Side-chain swaps in a nanobody designed against a Fis family regulator

A tryptophan on a strand of the target, flanked by leucines, is the most distinctive residue of this site, which also takes in neighbouring helices and loops. The target is a Fis family transcriptional regulator from Salinimonas, possibly a single domain of it, and the binder is a 115-residue nanobody. All structures and binding effects described here come from computation, and nothing has been measured.

Target sequence: MNKTFQKREKALVAALTRACETAKSWDSGFLWLTHTVRHNDFPDSLVITCVFSLDAELVAVKEQGIDKKLCVLIQKQMNDSGLVVKNVQRHMRMDSEESCLREDAGNWEKRLNKQCF

Starting nanobody: EVQLVESGGGLVQTGDSLRLSCAASGSGVSTDFAAWFRQAPGKQRELVARVSTEDKTYYADFAKVRFTISRDTAKQTVYLQMSSLRPEDTAVYYCAVFLFSGSYWGQGTQVTVSS

A model of the two together, with the target as the first chain:
């Protein structure tokens, strides 16, 4: 793996881990987040998926502005890690464990690969 | 690799109590954010309860009065205390932990409540 790609991936993991730990404290139904990326097509290929417990919580996320709160948080953490990603909102997706269980039998690897295309 | 092992399930009668346990192990594992789900035959897996990093809890409506989620951080173990069990509580109960970049699930423990 390219040293530049390895350094970027480490910075992504650090930034997104801090964002994840912060968002867990909001009592919003947020559970965890992850990213997928092709480093030879960064930042355009970056997808950040924020996972909630329930489908009903995804509806409330928009109504309560939790999606905007996540965007601001992630943008800050990316900036603090020296990552140049403009308009983090374009890279964000909201999802739920309930939907993944229903549609993909809980297989997040399969589900996340569909979203990258 | 994170591994979760549920135990404590079994056949009980209506009105009985059970305590389910979930032992977490593996590199990087944490019970700081954990949940119990259940799946009855022919139904979707559904959230029973979750506990957050600050010990905040959330319970599904059917569980609010009768079930209690807790954890022992020193043992890396999550518990579900179930009381006043009913036949409709019959399901496979799954433990989950939620970490950066993944959810991790146990194999499940069967709870069967006879009338």
């Amino acid at each position: 793996m390219n040293k530049t790609f390895q350094k970027r991936e480490k910075a992504l993991v650090a930034a997104l881990t801090r964002a994840c730990e912060t968002a867990k404290s909001w009592d919003s139904g947020f559970l965890w987040l992850t990213h997928t990326v092709r480093h030879n097509d960064f930042p355009d290929s970056l997808v950040i998926t924020c996972v909630f417990s329930l489908d009903a919580e995804l509806v409330a996320v928009k109504e309560q502005g939790i999606d905007k709160k996540l965007c601001v948080l992630i943008q800050k953490q990316m900036n603090d890690s020296g990552l140049v990603v403009k308009n983090v909102q374009r890279h964000m997706r909201m999802d739920s464990e309930e939907s993944c269980l229903r549609e993909d039998a809980g297989n997040w690897e399969k589900r996340l690969n569909k979203q990258c295309f | 690799e994170v591994q979760l092992v549920e135990s404590g399930g079994g056949l009980v009668q209506t009105g009985d109590s059970l305590r389910l346990s979930c032992a977490a192990s593996g590199s990087g594992v944490s019970t700081d954010f954990a949940a119990w789900f259940r799946q009855a035959p022919g139904k979707q897996r559904e959230l029973v309860a979750r506990v957050s990093t600050e010990d905040k809890t959330y319970y599904a409506d059917f569980a609010k009065v009768r079930f209690t989620i807790s954890r022992d951080t020193a043992k890396q173990t999550v518990y579900l205390q179930m009381s006043s069990l009913r036949p409709e509580d019959t399901a496979v109960y799954y433990c989950a932990v939620f970490l950066f970049s993944g959810s991790y699930w146990g194999q499940g423990t069967q709870v069967t409540v006879s009338s």

Residues are numbered sequentially along each chain, not by an antibody scheme. At the start, the nanobody's CDR3 lies along the target strand that carries W32, with CDR1, CDR2 and the framework touching the surrounding surface. Every swap is in the nanobody, and each step is made on the running best and compared with it.

The first step combines D32→N in CDR1 with T53→P in CDR2, and the result is expected to be a stronger binder. D32 has no stable contact, whereas the neutral amide of N32 hydrogen-bonds to target K24. Position 53 only grazes K24, whether as threonine or proline. The new bond may account for the gain, and proline may stiffen its loop, but neither swap is tested alone. Both are carried forward.

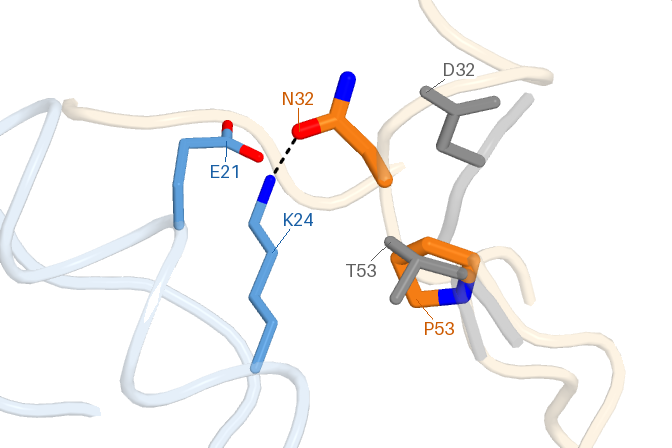
D32→N and T53→P near target E21 and K24, with old side chains in gray, new ones in orange and target residues in blue. Here and below, any dashes link polar atoms that lie close in one sampled model; the description keeps to bonds found in a majority of the models.

F33→V, in CDR1, is superior by the score. The phenylalanine rests against target K24 and L31, and the smaller valine keeps only L31, while nanobody E54 gains contact with target S25. A compact hydrophobic group may let the neighbouring loops settle more comfortably. This design becomes the running best.

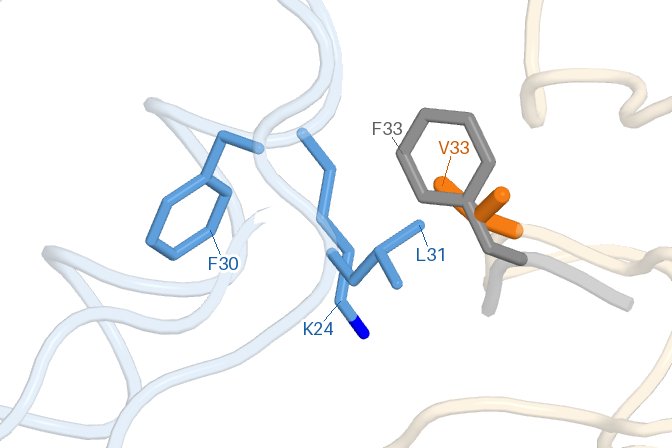
F33→V with target K24, F30 and L31.

G102→S, in CDR3, leaves the score about level. Both residues merely brush target W32, so the added hydroxyl finds little to do. Nanobody S103 loses its hydrogen bond to target E97 at no evident cost. The swap is not kept.

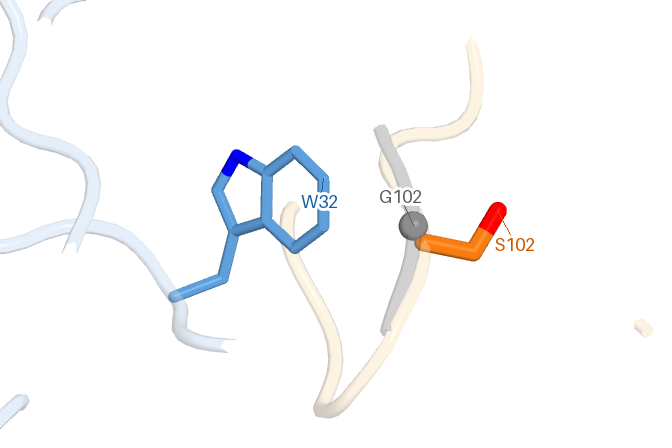
G102→S beside target W32.

With F98→D, also in CDR3, the nanobody is expected to be a far weaker binder. F98 lies against target L31, W32 and E97, and the aspartate variant cannot be placed on the target with confidence. Losing the ring probably removes important packing, and a carboxylate is a poor match for a greasy patch bordered by a glutamate.

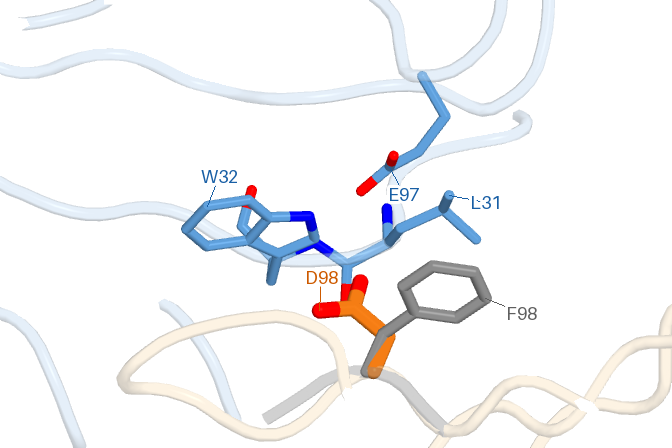
F98→D, laid onto the earlier design's pose, with target L31, W32 and E97.

The pair F98→V and S101→R is far inferior by the score. Again no reliable binding pose emerges to replace the packing of F98 or the hydrogen bonds from nanobody S101 to the target's L33 backbone and T34. Valine is hydrophobic but may be too short to stand in for the ring, although the arginine's share of the loss cannot be separated.

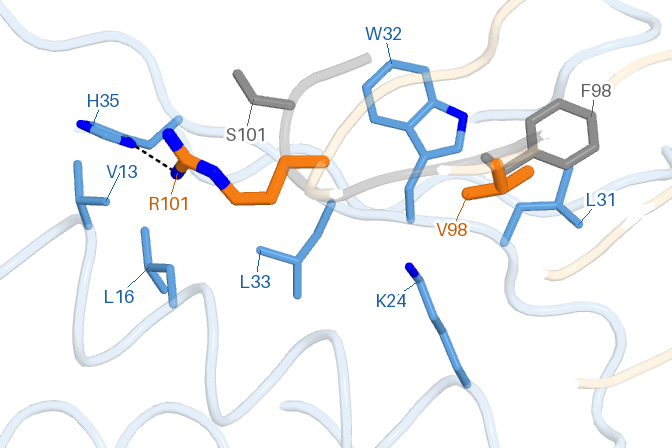
F98→V and S101→R with target V13, L16, K24, L31, W32, L33 and H35.

S101→D together with G102→A makes no appreciable difference to predicted binding. Aspartate keeps both the backbone bond to target L33 and the bond to T34, and alanine just skims W32. The backbone of nanobody F98 gains a hydrogen bond to target K24, while S103 loses its bond to target E97. The running best stands.

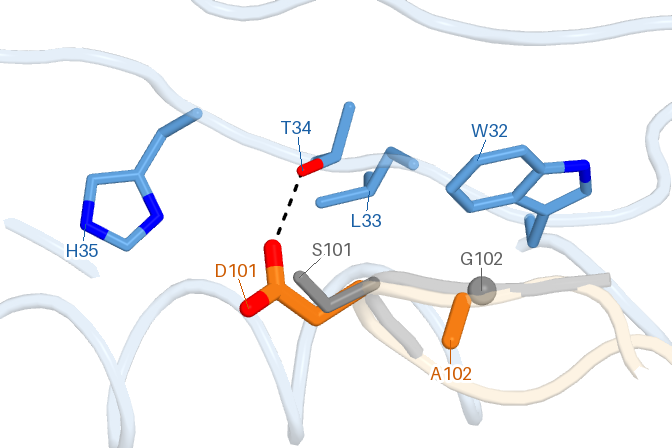
S101→D and G102→A along target W32, L33, T34 and H35.

S101→K also scores about the same as the running best and is not adopted. Lysine gives up the bond to target T34 but retains the backbone pairing with L33, which needs no particular side chain. Either charge seems acceptable at this position.

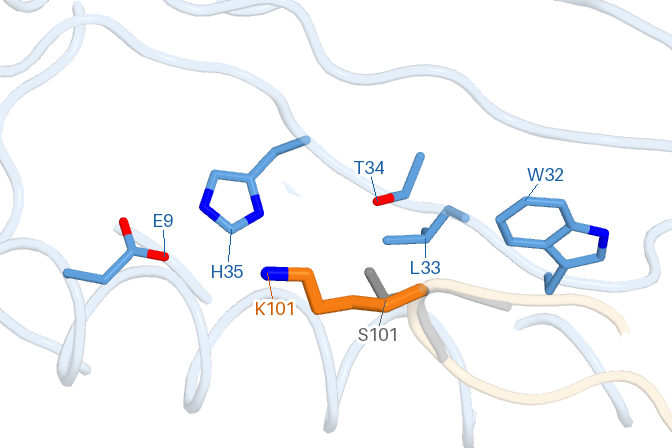
S101→K with target E9, W32, L33, T34 and H35.

Combining F98→Y with G102→M gives a design expected to be a weaker binder. Tyrosine keeps the ring contacts with target L31, W32 and E97 and adds hydrogen bonds to E97 and, through its backbone, K24. Methionine hardly reaches W32. Nanobody F37 gains contact with target E97, and S103 loses its bond there, as it does in steps with no penalty. These contacts do not explain the decline, and neither swap can be singled out.

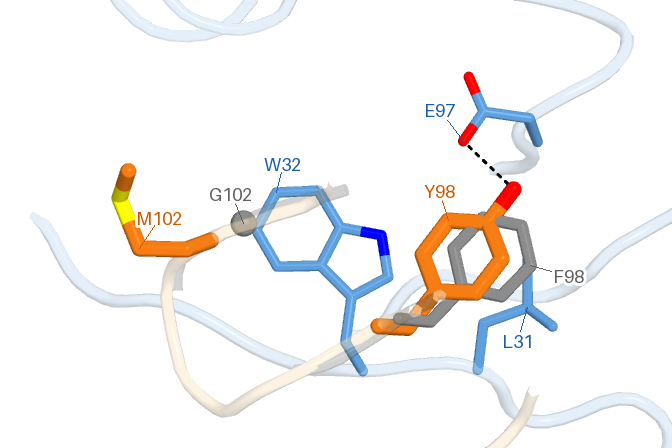
F98→Y and G102→M with target L31, W32 and E97.

Y58→W, in CDR2, is expected to bind about as well as the running best. Either ring lies against target L54, so the larger one appears to add nothing useful. Tyrosine stays.

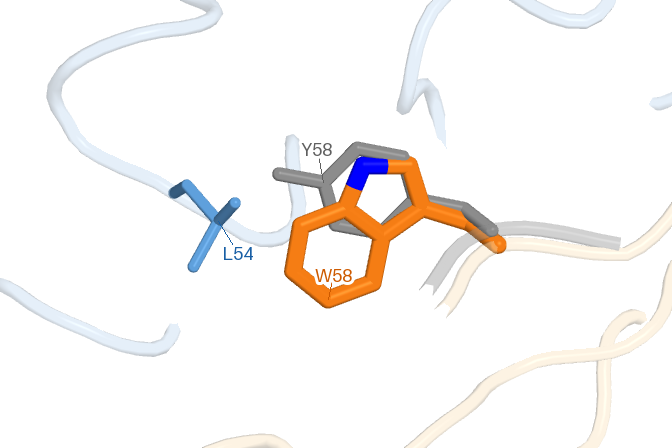
Y58→W against target L54.

The score is essentially unchanged by S101→P, which is set aside. Proline has no backbone NH or hydroxyl, and both hydrogen bonds give way to glancing contact with target W32, L33 and T34. Nanobody F100 picks up contact with T34. That packing, or a stiffer loop, may compensate, but the bonds at 101 appear dispensable in this variant.

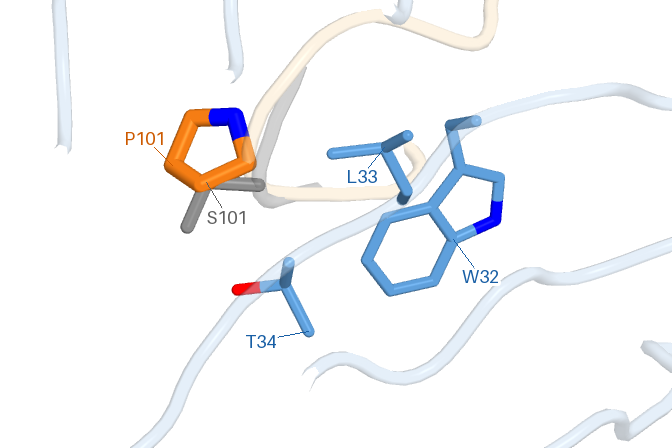
S101→P beside target W32, L33 and T34.

F98→A is expected to be a far weaker binder. A methyl group replaces the ring that covers target L31, W32 and E97, and no dependable pose is found. Because alanine brings no charge and comes alone, this step suggests that losing the ring is enough to undo the modelled interface.

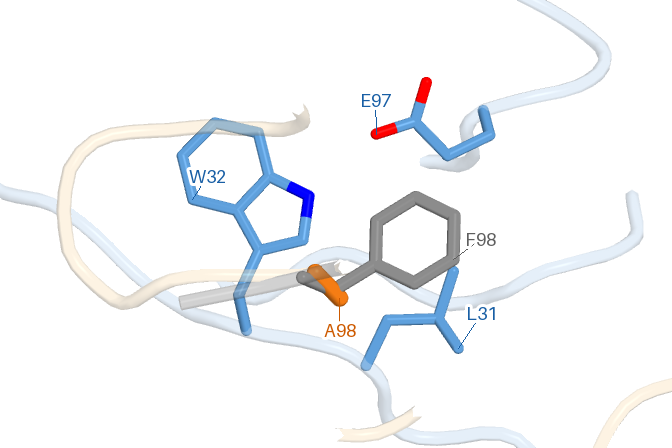
F98→A, laid onto the earlier design's pose, with target L31, W32 and E97.

T31→I, in CDR1, is neither superior nor inferior by the score and is not kept. Threonine lightly touches target E21 and K24, and isoleucine only K24. At this charged margin, extra hydrophobic surface probably has little to bury itself against.

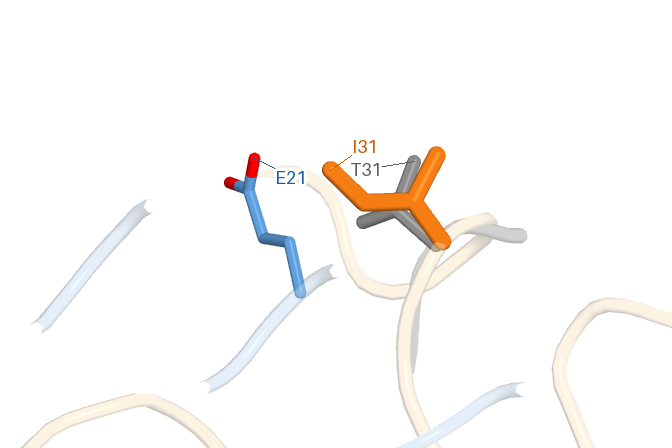
T31→I near target E21.

A weaker binder is expected from F100→W, in CDR3. The phenylalanine fits among target V13, L16, T17 and C20 on a helix and L33 on the strand, whereas tryptophan holds only V13 and C20. Nanobody S101 loses its bond to target T34 and S103 its packing on W32, although nanobody W105 gains contact with target L101. The indole seems too bulky to seat in the same way.

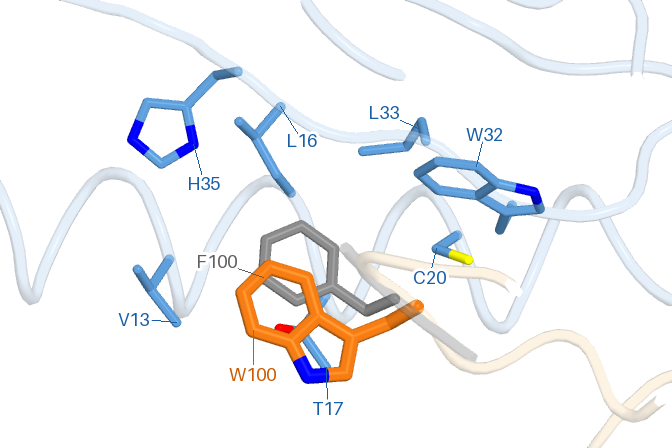
F100→W with target V13, L16, T17, C20, W32, L33 and H35.

G102→Y leaves expected binding where it was, and glycine is retained. Even this large ring makes only slight contact with target W32, and the bond from nanobody S103 to target E97 again disappears without penalty. The side chain at 102 probably points away from the interface.

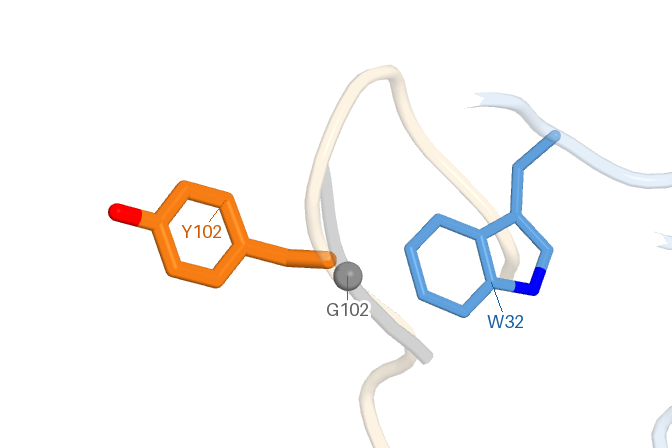
G102→Y beside target W32.

E54→L in CDR2, paired with F100→H, is inferior by the score. The new leucine contacts target S25 just as the glutamate does, but histidine keeps only C20 from the pocket around F100. Nanobody S101 loses its bonds to target L33 and T34, while W105 gains contact with target L101. A smaller, polar ring plausibly suits this pocket poorly, though the two swaps are not separated.

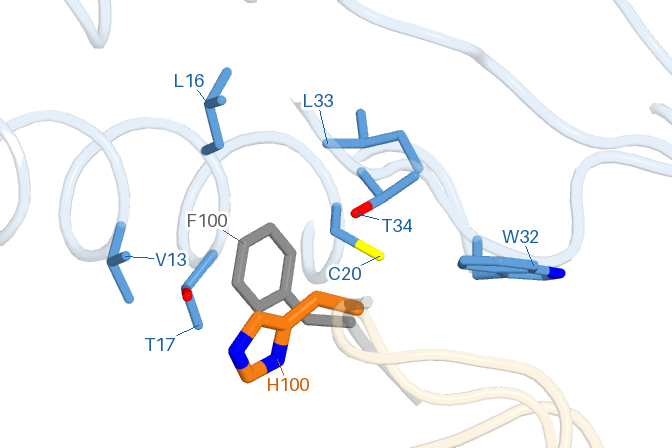
F100→H with target V13, L16, T17, C20, W32, L33 and T34.

N32→Y with S101→W is expected to bind far more weakly. Tyrosine trades the hydrogen bond to target K24 for a faint touch, and tryptophan keeps the backbone bond to L33 but not the bond to T34. Nanobody S103 comes off target W32, and new contacts from the F98 backbone to target K24 and from W105 to target L101 do not make up the loss. Since other swaps at 101 are tolerated, losing N32 is a reasonable suspect, but tryptophan's bulk could also be responsible.

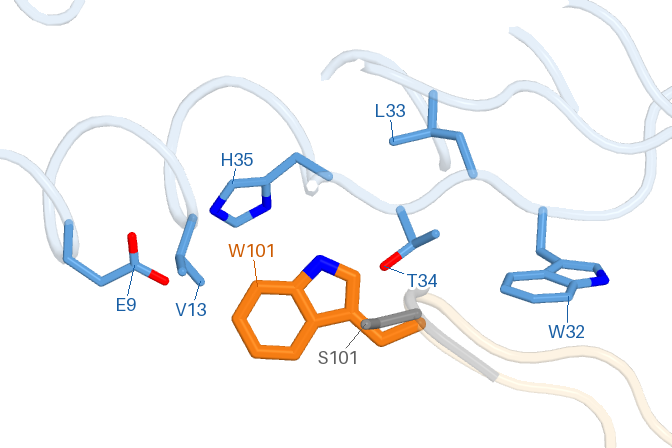
S101→W with target E9, V13, W32, L33, T34 and H35.

S103→W, in CDR3, is inferior by the score. Serine sits against target W32 and hydrogen-bonds to E97; tryptophan keeps W32, reaches W108 and drops the bond. Nanobody R50 also gains contact with target G29. That bond is lost harmlessly in other steps, so the contacts leave the decline unexplained, though crowding is possible.

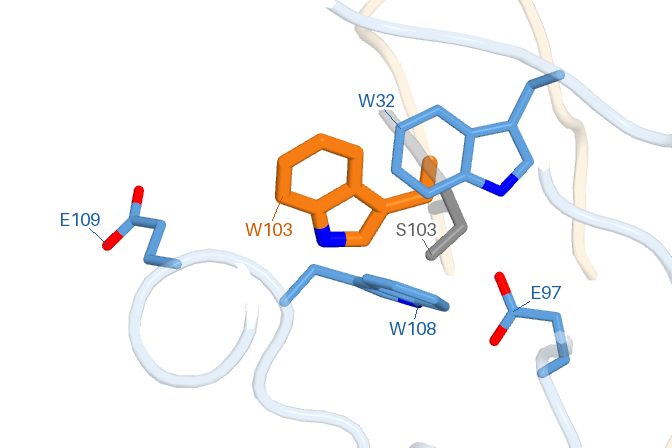
S103→W with target W32, E97, W108 and E109.

With F100→L, the design is expected to be a weaker binder. Leucine retains target T17, C20 and L33 but misses V13 and L16. Nanobody S101 loses both its hydrogen bonds, and W105 gains contact with target L101. Hydrophobicity alone seems insufficient, as the pocket apparently needs the reach and flat shape of a phenyl ring.

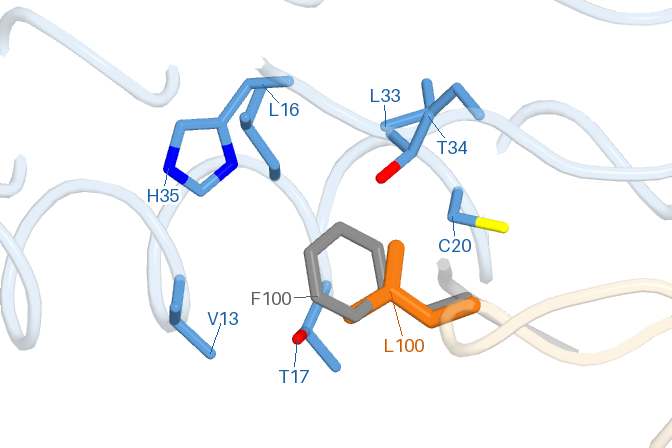
F100→L with target V13, L16, T17, C20, L33, T34 and H35.

F100→L combined with S103→K is far inferior by the score. Leucine makes the same reduced contacts, and nanobody S101 again loses its bonds. Lysine finds no lasting partner, giving up serine's contacts with target W32 and E97. The drop exceeds that of F100→L alone, which suggests an added cost from lysine despite the nearby glutamate.

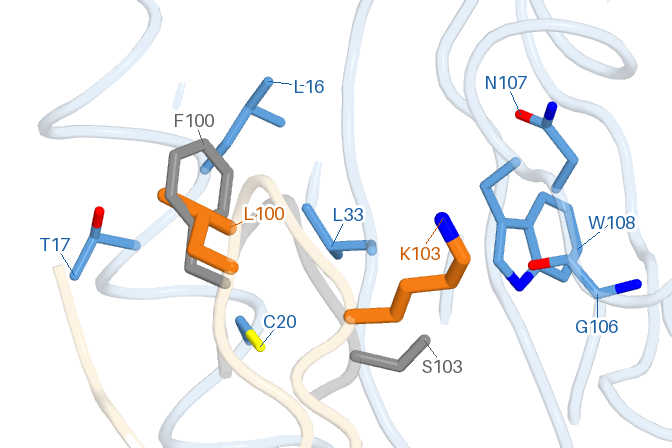
F100→L and S103→K with target L16, T17, C20, L33, G106, N107 and W108.

The best design overall is the one from the second step, carrying D32→N, F33→V and T53→P. It is expected to be a far stronger binder than the starting nanobody, and its interface is predicted with confidence.

Final nanobody: EVQLVESGGGLVQTGDSLRLSCAASGSGVSTNVAAWFRQAPGKQRELVARVSPEDKTYYADFAKVRFTISRDTAKQTVYLQMSSLRPEDTAVYYCAVFLFSGSYWGQGTQVTVSS

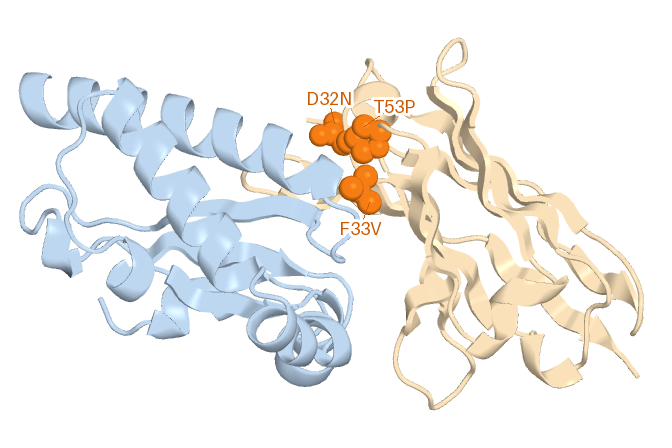
The whole final complex, with the target in pale blue, the nanobody in pale orange and side chains that differ from the start as orange spheres.

The predictions favor a binder anchored by two phenylalanines in CDR3. F98 covers target L31, W32 and E97, and every non-aromatic replacement tried leaves the pose uncertain. F100 fills the pocket of target V13, L16, T17, C20 and L33, where larger, aliphatic and polar alternatives all appear in inferior designs. A small serine is favored over tryptophan or lysine at nanobody position 103. In CDR1, the preference is for a compact valine at 33 against target L31 and for asparagine at 32 bonding to target K24, the latter introduced together with proline at 53.

Around this core, nanobody R50 bonds to target S53 and E57, L47 and Y58 cover target L54, and framework F37, Q44 and R45 meet target L101 and R102; of these, only Y58 is varied. Nanobody positions 31, 58, 101 and 102 accept some substitutions without predicted gain. The predictions weigh against replacing either phenylalanine, enlarging position 103, or placing large aromatics at 32 and 101 together.